# Reshaping a minibinder against a multiphosphoryl transfer protein

The target was a multiphosphoryl transfer protein from Lentisphaerota, possibly a single domain of it: MSKTTSGIFEIINERGFHARPASLFVQQACVFDSKITVRNEATGDHADGKSLMSLLMLAAARGTKLTIVAEGTDAEEALQFLGEMIAKGFDEE

The starting design was an 87-residue minibinder: SYEEPIEEFKEALRRYKEANGLFDEDELLELMEIFAEAAIAYKRGRISKGELRRLLRAMRNAVRDNVGDEDEELFEFFAKAQEEILQ

Predicted structure:
């Protein structure tokens, strides 16, 4: 059964949501069937969470809050996984 | 100015060519980030859409001029990125 769920997560790594973190995010987002939307709360810009270029254009620096919306049968799992990636700072400083 | 992004992109291409001429993920991601900076400049009103198109084309031409035509995967990579930016 399809669900819509969302959460707010803060970018904590020094270099922010640059190409490497964005690529990792896309790789993981593409594992899930859910539609993934990411909104930069500082600018109001939004991106397709499965598009590397769309995410890069958010230009989310350290300290930026992102709202992730997942919609689909695996939405809760997707949100939890992707949110944890952000919370861990993509395992970089 | 949009001339600085072109020079930054060319420098990254030179490092890519010196490394091994193969797609190193980190070098490709650096090129993609520079490519995306043009789109960000447009979104922030620093350049026009016409200037964005010219800048992205100059970067693609730099790929052809510096790594040769046999690197079709790199050209296709940036062609897809350009399509996403301009849609």
């Amino acid at each position: 059964m399809s669900k819509t769920t969302s959460g707010i997560f803060e970018i904590i790594n020094e270099r922010g949501f640059h190409a490497r973190p964005a690529s990792l995010f896309v790789q993981q987002a593409c594992v899930f069937d859910s539609k993934i939307t990411v909104r930069n709360e500082a600018t109001g810009d939004h991106a397709d969470g499965k598009s590397l270029m769309s995410l890069l254009m958010l230009a989310a620096a350290r300290g930026t809050k992102l709202t992730i919306v997942a919609e689909g049968t695996d939405a809760e799992e997707a949100l939890q996984f992707l949110g944890e990636m952000i919370a861990k700072g993509f395992d970089e400083e | 100015s949009y001339e600085e992004p072109i020079e930054e992109f060319k420098e990254a291409l030179r490092r890519y060519k010196e490394a091994n001429g193969l797609f190193d993920e980190d070098e490709l991601l650096e090129l993609m980030e520079i490519f995306a900076e043009a789109a960000i400049a447009y979104k922030r009103g620093r350049i026009s859409k016409g200037e964005l198109r010219r800048l992205l084309r100059a970067m693609r031409n730099a790929v052809r001029d510096n790594v040769g035509d046999e690197d079709e995967e790199l050209f296709e990579f940036f062609a897809k990125a350009q399509e996403e930016i301009l849609q």

The target site was mostly helical, with Ala19, Arg20 and Ser23 on one stretch and Leu52, Met53, Leu56 and Met57 on another. Loop residues and a strand bearing Asp45 bordered it. The binder met this surface with its second and fourth helices.

All structures and binding outcomes here came from calculation, and none was measured. Each design was built on the best so far, the incumbent, and compared with it.

## 1. Positions 36 and 81

The first design put leucine in place of Ala36 and glutamine in place of Ala81. The predicted effect was strongly negative. The alanines had rested against the target's Leu56 and Met53, respectively, and the variant had no reliable pose. Either larger side chain could have been responsible.

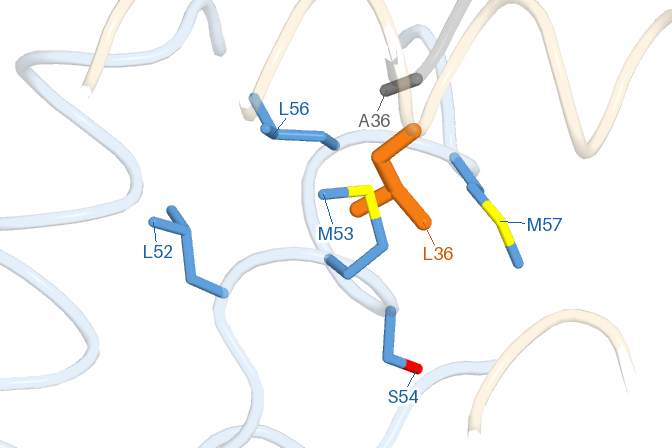
Leucine at binder position 36, overlaid on the earlier pose near target Met53, Leu56 and Met57, with the old side chain gray, the new orange and the target blue. In every panel, a dashed line is a polar contact in that particular model; some don't hold up in repeat predictions, and the text doesn't count them.

## 2. Position 36

Glutamate in place of Ala36 was computed to be highly unfavorable. Again the binder found no convincing placement. A longer, charged side chain was probably a poor partner for the target's hydrophobic Leu56.

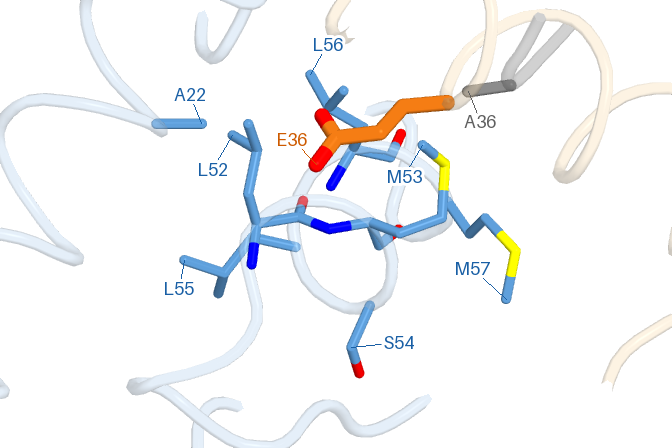
Glutamate at binder position 36, overlaid on the earlier pose near target Leu52, Met53 and Leu56.

## 3. Positions 29 and 32

With tyrosine in place of Leu29 and tryptophan in place of Met32, predicted affinity was far lower. Leu29 had covered the target's Ala19, Arg20 and Ser23, while Met32 lay against Leu52 and Met53. No trustworthy pose emerged, so crowding by one or both rings was only a guess.

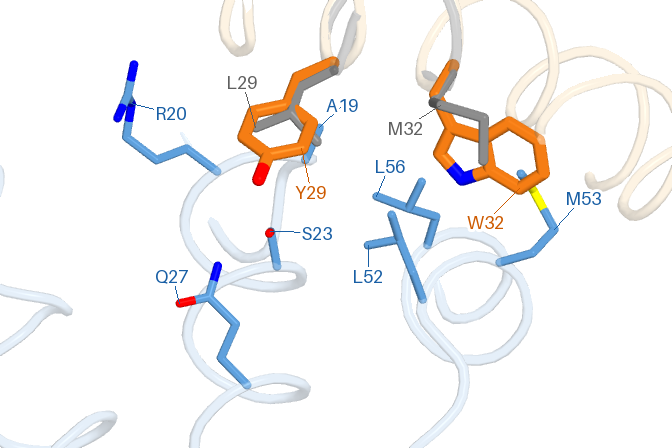
Tyrosine 29 and tryptophan 32 of the binder, overlaid on the earlier pose near target Ala19, Arg20, Leu52 and Met53.

## 4. Position 36

Isoleucine in place of Ala36 was heavily disfavored by the calculation. Although hydrophobic, like the target's Leu56, it also left the pose uncertain. Taken with the leucine and glutamate designs, this suggested that the helix lay too close to the target here for a large side chain.

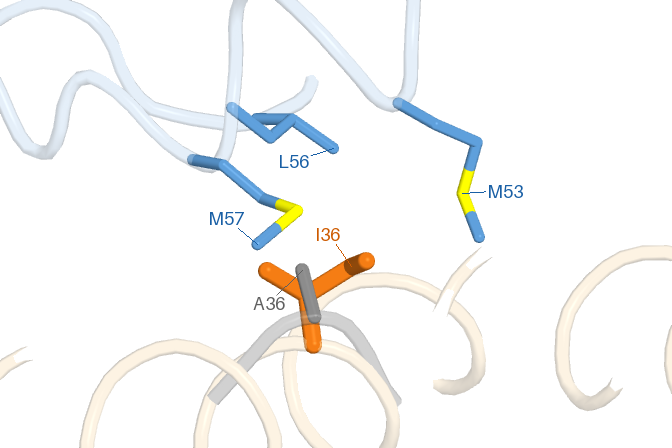
Isoleucine at binder position 36, with target Met53, Leu56 and Met57.

## 5. Positions 39 and 40

Asparagine in place of Ala39, with methionine in place of Ile40, was far inferior by the score. Both original residues had touched the target's Met57, and Ile40 also reached Ala59. A polar amide may have suited that greasy surface poorly, but the paired mutations and an unresolved pose left the cause open.

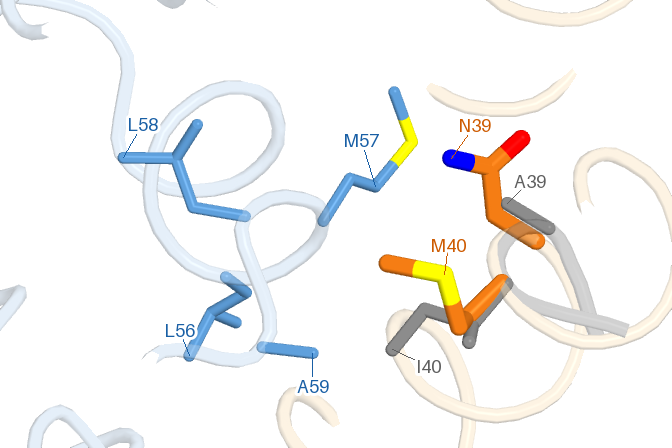
Asparagine 39 and methionine 40 of the binder, overlaid on the earlier pose near target Met57 and Ala59.

## 6. Positions 29 and 33

This design had tyrosine in place of Leu29 and aspartate in place of Glu33. Its predicted affinity was higher, and it became the incumbent.

Tyr29 kept leucine's contacts with the target's Ala19, Arg20 and Ser23. Glu33 had merely leaned on Ala19, whereas Asp33 also hydrogen-bonded to that residue's backbone and formed a salt bridge with the target's Arg15. Elsewhere, binder Met32 reached Ala19 and binder Phe77 reached Leu52.

The shorter acid plausibly positioned its carboxylate better, though neither mutation was tested alone. Since tyrosine was tolerated here, tryptophan became the likelier problem in design 3.

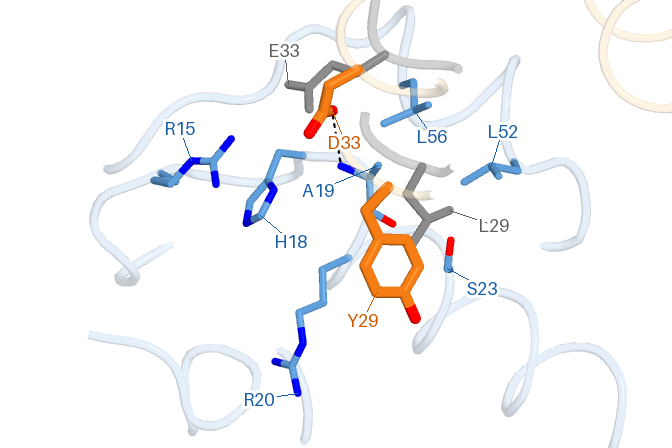
Aspartate 33 and tyrosine 29 of the binder, with target Arg15, Ala19, Arg20 and Ser23.

## 7. Position 84

Arginine in place of Glu84 had a negative predicted effect. Glutamate had hydrogen-bonded to the target's Ser51, but arginine only grazed Ser51 and Ser54, and binder Phe77 lost contact with Met53. The site appeared to prefer a hydrogen-bond acceptor, a role that arginine's side chain could not fill.

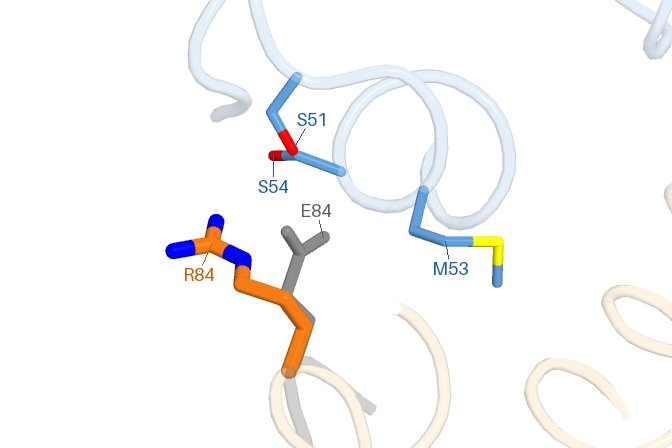
Arginine at binder position 84, with target Ser51, Met53 and Ser54.

## 8. Position 43

The calculation disfavored glutamate in place of Lys43. Lysine had made a salt bridge with the target's Asp45 and a hydrogen bond to the Met57 backbone. Glutamate only rested against Met57, while binder Ile40 traded Ala59 for Met57. Reversing the charge probably turned attraction to Asp45 into repulsion.

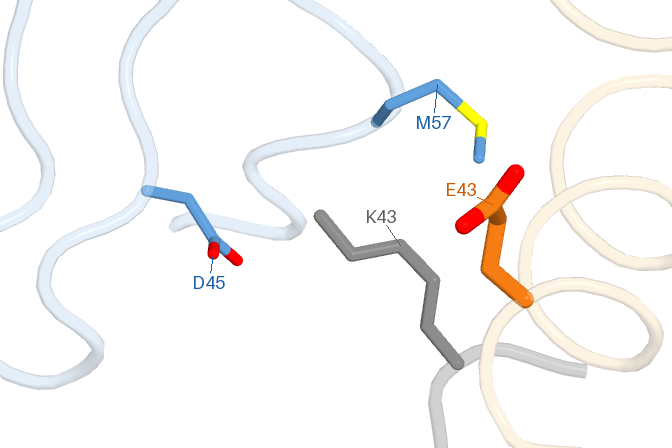
Glutamate at binder position 43, with target Asp45 and Met57.

## 9. Positions 32, 61 and 85

Next came isoleucine in place of Met32, glutamate in place of Asn61 and alanine in place of Ile85. The result was superior by the score, and all three were carried forward.

Ile32 retained methionine's contacts with the target's Ala19 and Leu52, and position 61 had no lasting target contact before or after. Ala85 only brushed Met53 and Met57, where isoleucine had packed. Meanwhile binder Glu84 gained packing on Met53 and a hydrogen bond to its backbone, although Phe77 lost touch with it. Trimming position 85 may have let its neighbor settle closer, but no mutation could be credited individually.

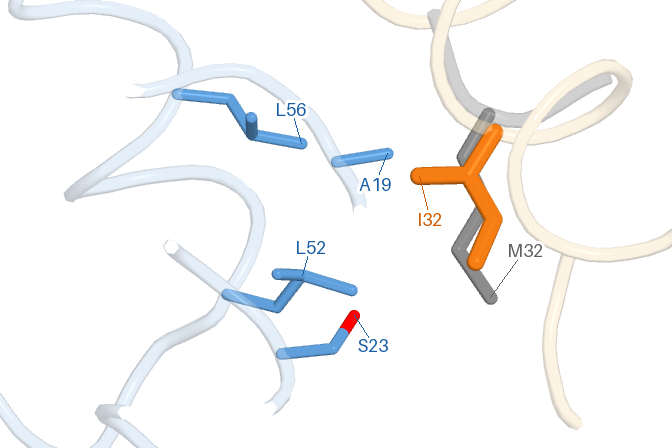
Isoleucine at binder position 32, with target Ala19, Ser23, Leu52 and Leu56.

## 10. Positions 33, 84 and 85

Serine in place of Asp33, methionine in place of Glu84 and leucine in place of Ala85 together gave much lower predicted affinity. Ser33 scarcely reached the target's Ala19, giving up the backbone hydrogen bond and the Arg15 salt bridge. Met84 still touched Met53 but lost the hydrogen bonds to its backbone and to Ser51. Leu85 met Met57, yet the added hydrophobic contact apparently could not repay the loss of polar anchors on both helices.

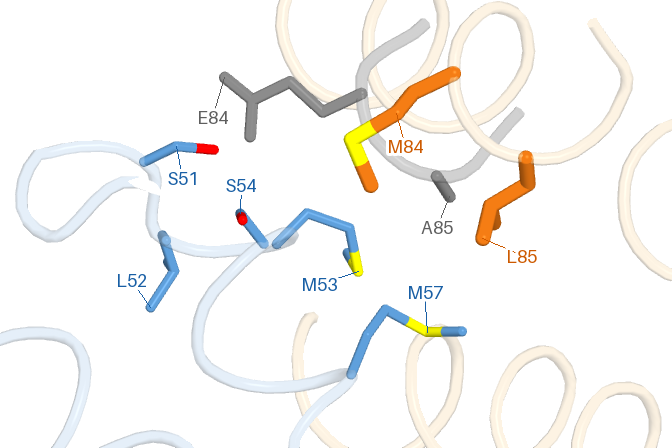
Methionine 84 and leucine 85 of the binder, with target Ser51, Met53 and Met57.

## 11. Position 81

Leucine in place of Ala81 was computed to be favorable, making this design the incumbent. Alanine had touched only the target's Met53, while leucine spanned Leu52 and Met53, although binder Phe77 let go of Leu52. This single mutation suggested spare room for a larger nonpolar group. The glutamine in design 1 had been polar, and was also confounded by the mutation at 36.

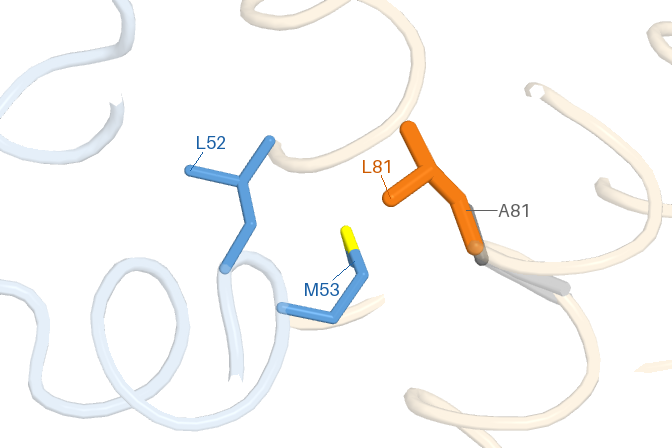
Leucine at binder position 81, with target Leu52 and Met53.

## 12. Positions 35, 85 and 86

Leucine in place of Phe35, valine in place of Ala85 and methionine in place of Leu86 had a large negative predicted effect. Positions 35 and 85 still touched the target's Met53, and 86 stayed off the interface. However, binder Ala36 lost Met53, and Glu84 lost its packing on Ser51 and its hydrogen bond to the Leu52 backbone. Repacking around Met53 may have disturbed these neighbors.

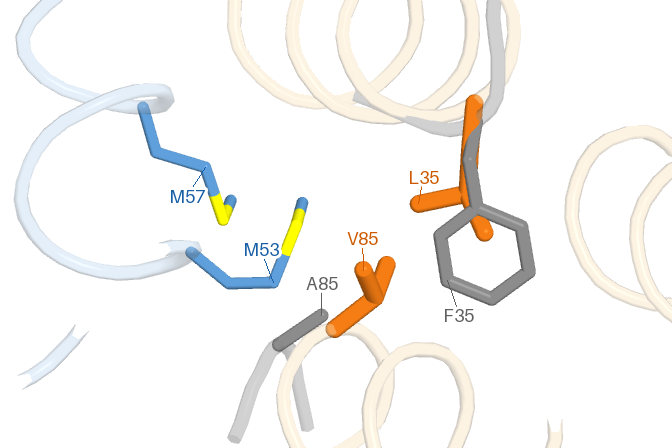
Valine 85 and leucine 35 of the binder, with target Met53 and Met57.

## 13. Positions 40 and 85

Phenylalanine in place of Ile40, with isoleucine in place of Ala85, was strongly disfavored by the calculation. Position 40 moved from the target's Ala59 to Leu56 and Met57, while 85 stayed on Met53. Binder Asp33 gained a hydrogen bond to His18, but Ala36 lost Met53 and Leu56, and Leu81 lost Leu52. The extra bulk may have propped the helices away from the target.

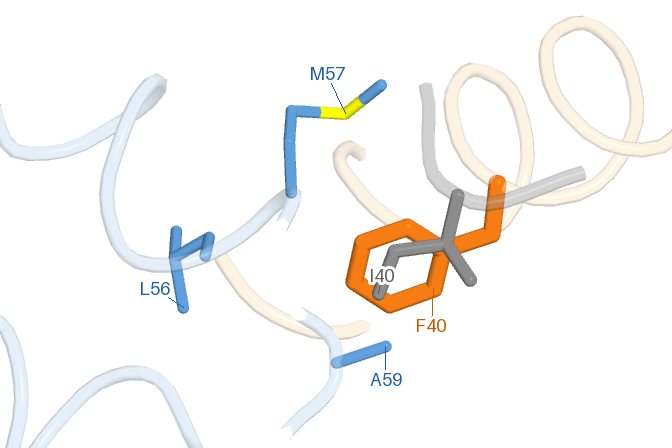
Phenylalanine at binder position 40, with target Leu56, Met57 and Ala59.

## 14. Position 30

Aspartate in place of Glu30 left predicted affinity essentially unchanged, and the incumbent stayed. Neither acid made a persistent target contact, so shortening the side chain probably had little to disturb.

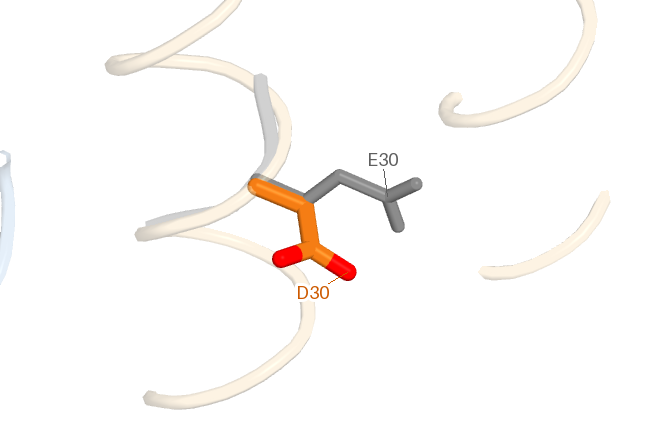
Aspartate at binder position 30, with no target residue near enough to draw.

## 15. Position 35

On its own, leucine in place of Phe35 was inferior by the score. It still touched the target's Met53, but binder Ala36 lost that contact, and Glu84 lost both its hydrogen bond and its packing with Ser51. The broad ring seemed to support the surrounding fit. This loss was smaller than in design 12, implying an added cost there from Val85, Met86 or both.

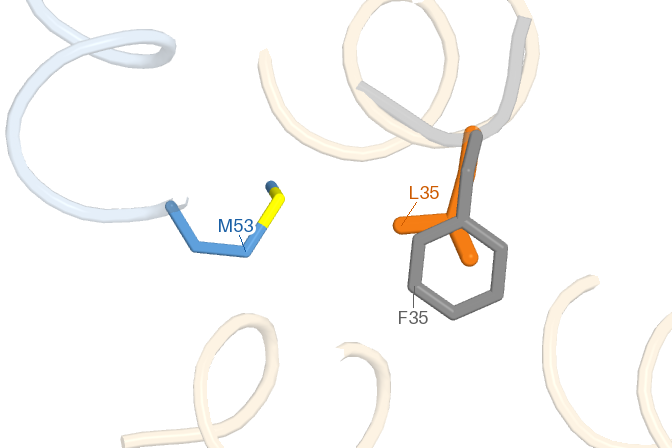
Leucine at binder position 35, with target Met53.

## 16. Positions 28, 46 and 85

Tryptophan in place of Leu28, tryptophan in place of Arg46 and valine in place of Ala85 were computed to be very unfavorable. Positions 28 and 46 had no stable target contacts before or after, and 85 remained on the target's Met53. As in design 12, binder Glu84 lost packing on Ser51 and its bond to the Leu52 backbone. That repetition cast suspicion on valine, without clearing the tryptophans.

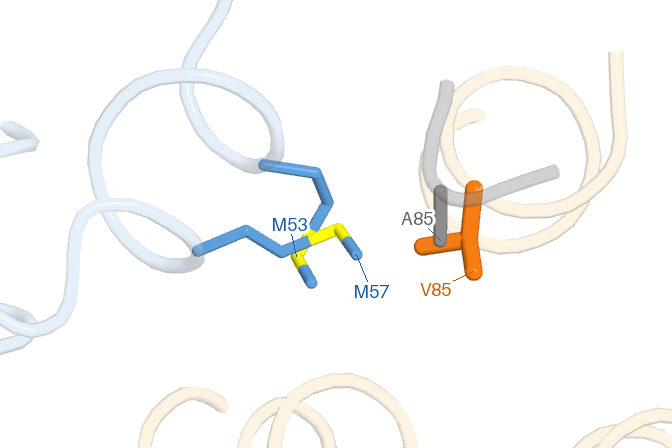
Valine at binder position 85, with target Met53 and Met57.

## What the predictions favored

Design 11 was the overall best, far superior to the start by the score and with a confidently modelled interface: SYEEPIEEFKEALRRYKEANGLFDEDELYELIDIFAEAAIAYKRGRISKGELRRLLRAMREAVRDNVGDEDEELFEFFAKLQEEALQ

It carried Tyr29, Ile32, Asp33, Glu61, Leu81 and Ala85, accumulated in designs 6, 9 and 11.

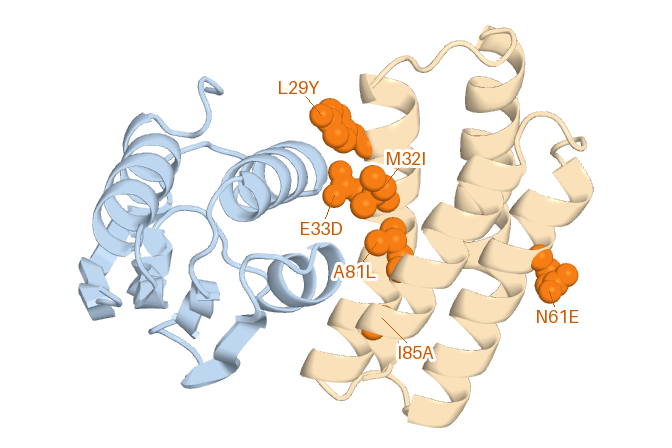
The final complex, with the target pale blue, the binder pale orange and side chains that differ from the start as orange spheres.

The predictions favored a closely fitted hydrophobic center over the target's Leu52, Met53 and Leu56, with the binder's aromatic Phe35, larger aliphatic Leu81 and small Ala36. Alongside, binder Tyr29 and Ile32 covered the area around Ala19, while Ala39 and Ile40 met Met57 and Ala59. Alanine also appeared preferable at 85, though it was never tested in isolation.

Around that center, the calculations favored matched polar partners: binder Asp33 for the target's Arg15 and Ala19 backbone, positive Lys43 for Asp45, and Glu84 as an acceptor for Ser51 and the adjoining backbone. They argued against enlarging position 36, reversing the charge at 43 or 84, and replacing the ring at 35 with leucine. More tentatively, they disfavored tryptophan at 32, phenylalanine at 40 and added bulk at 85.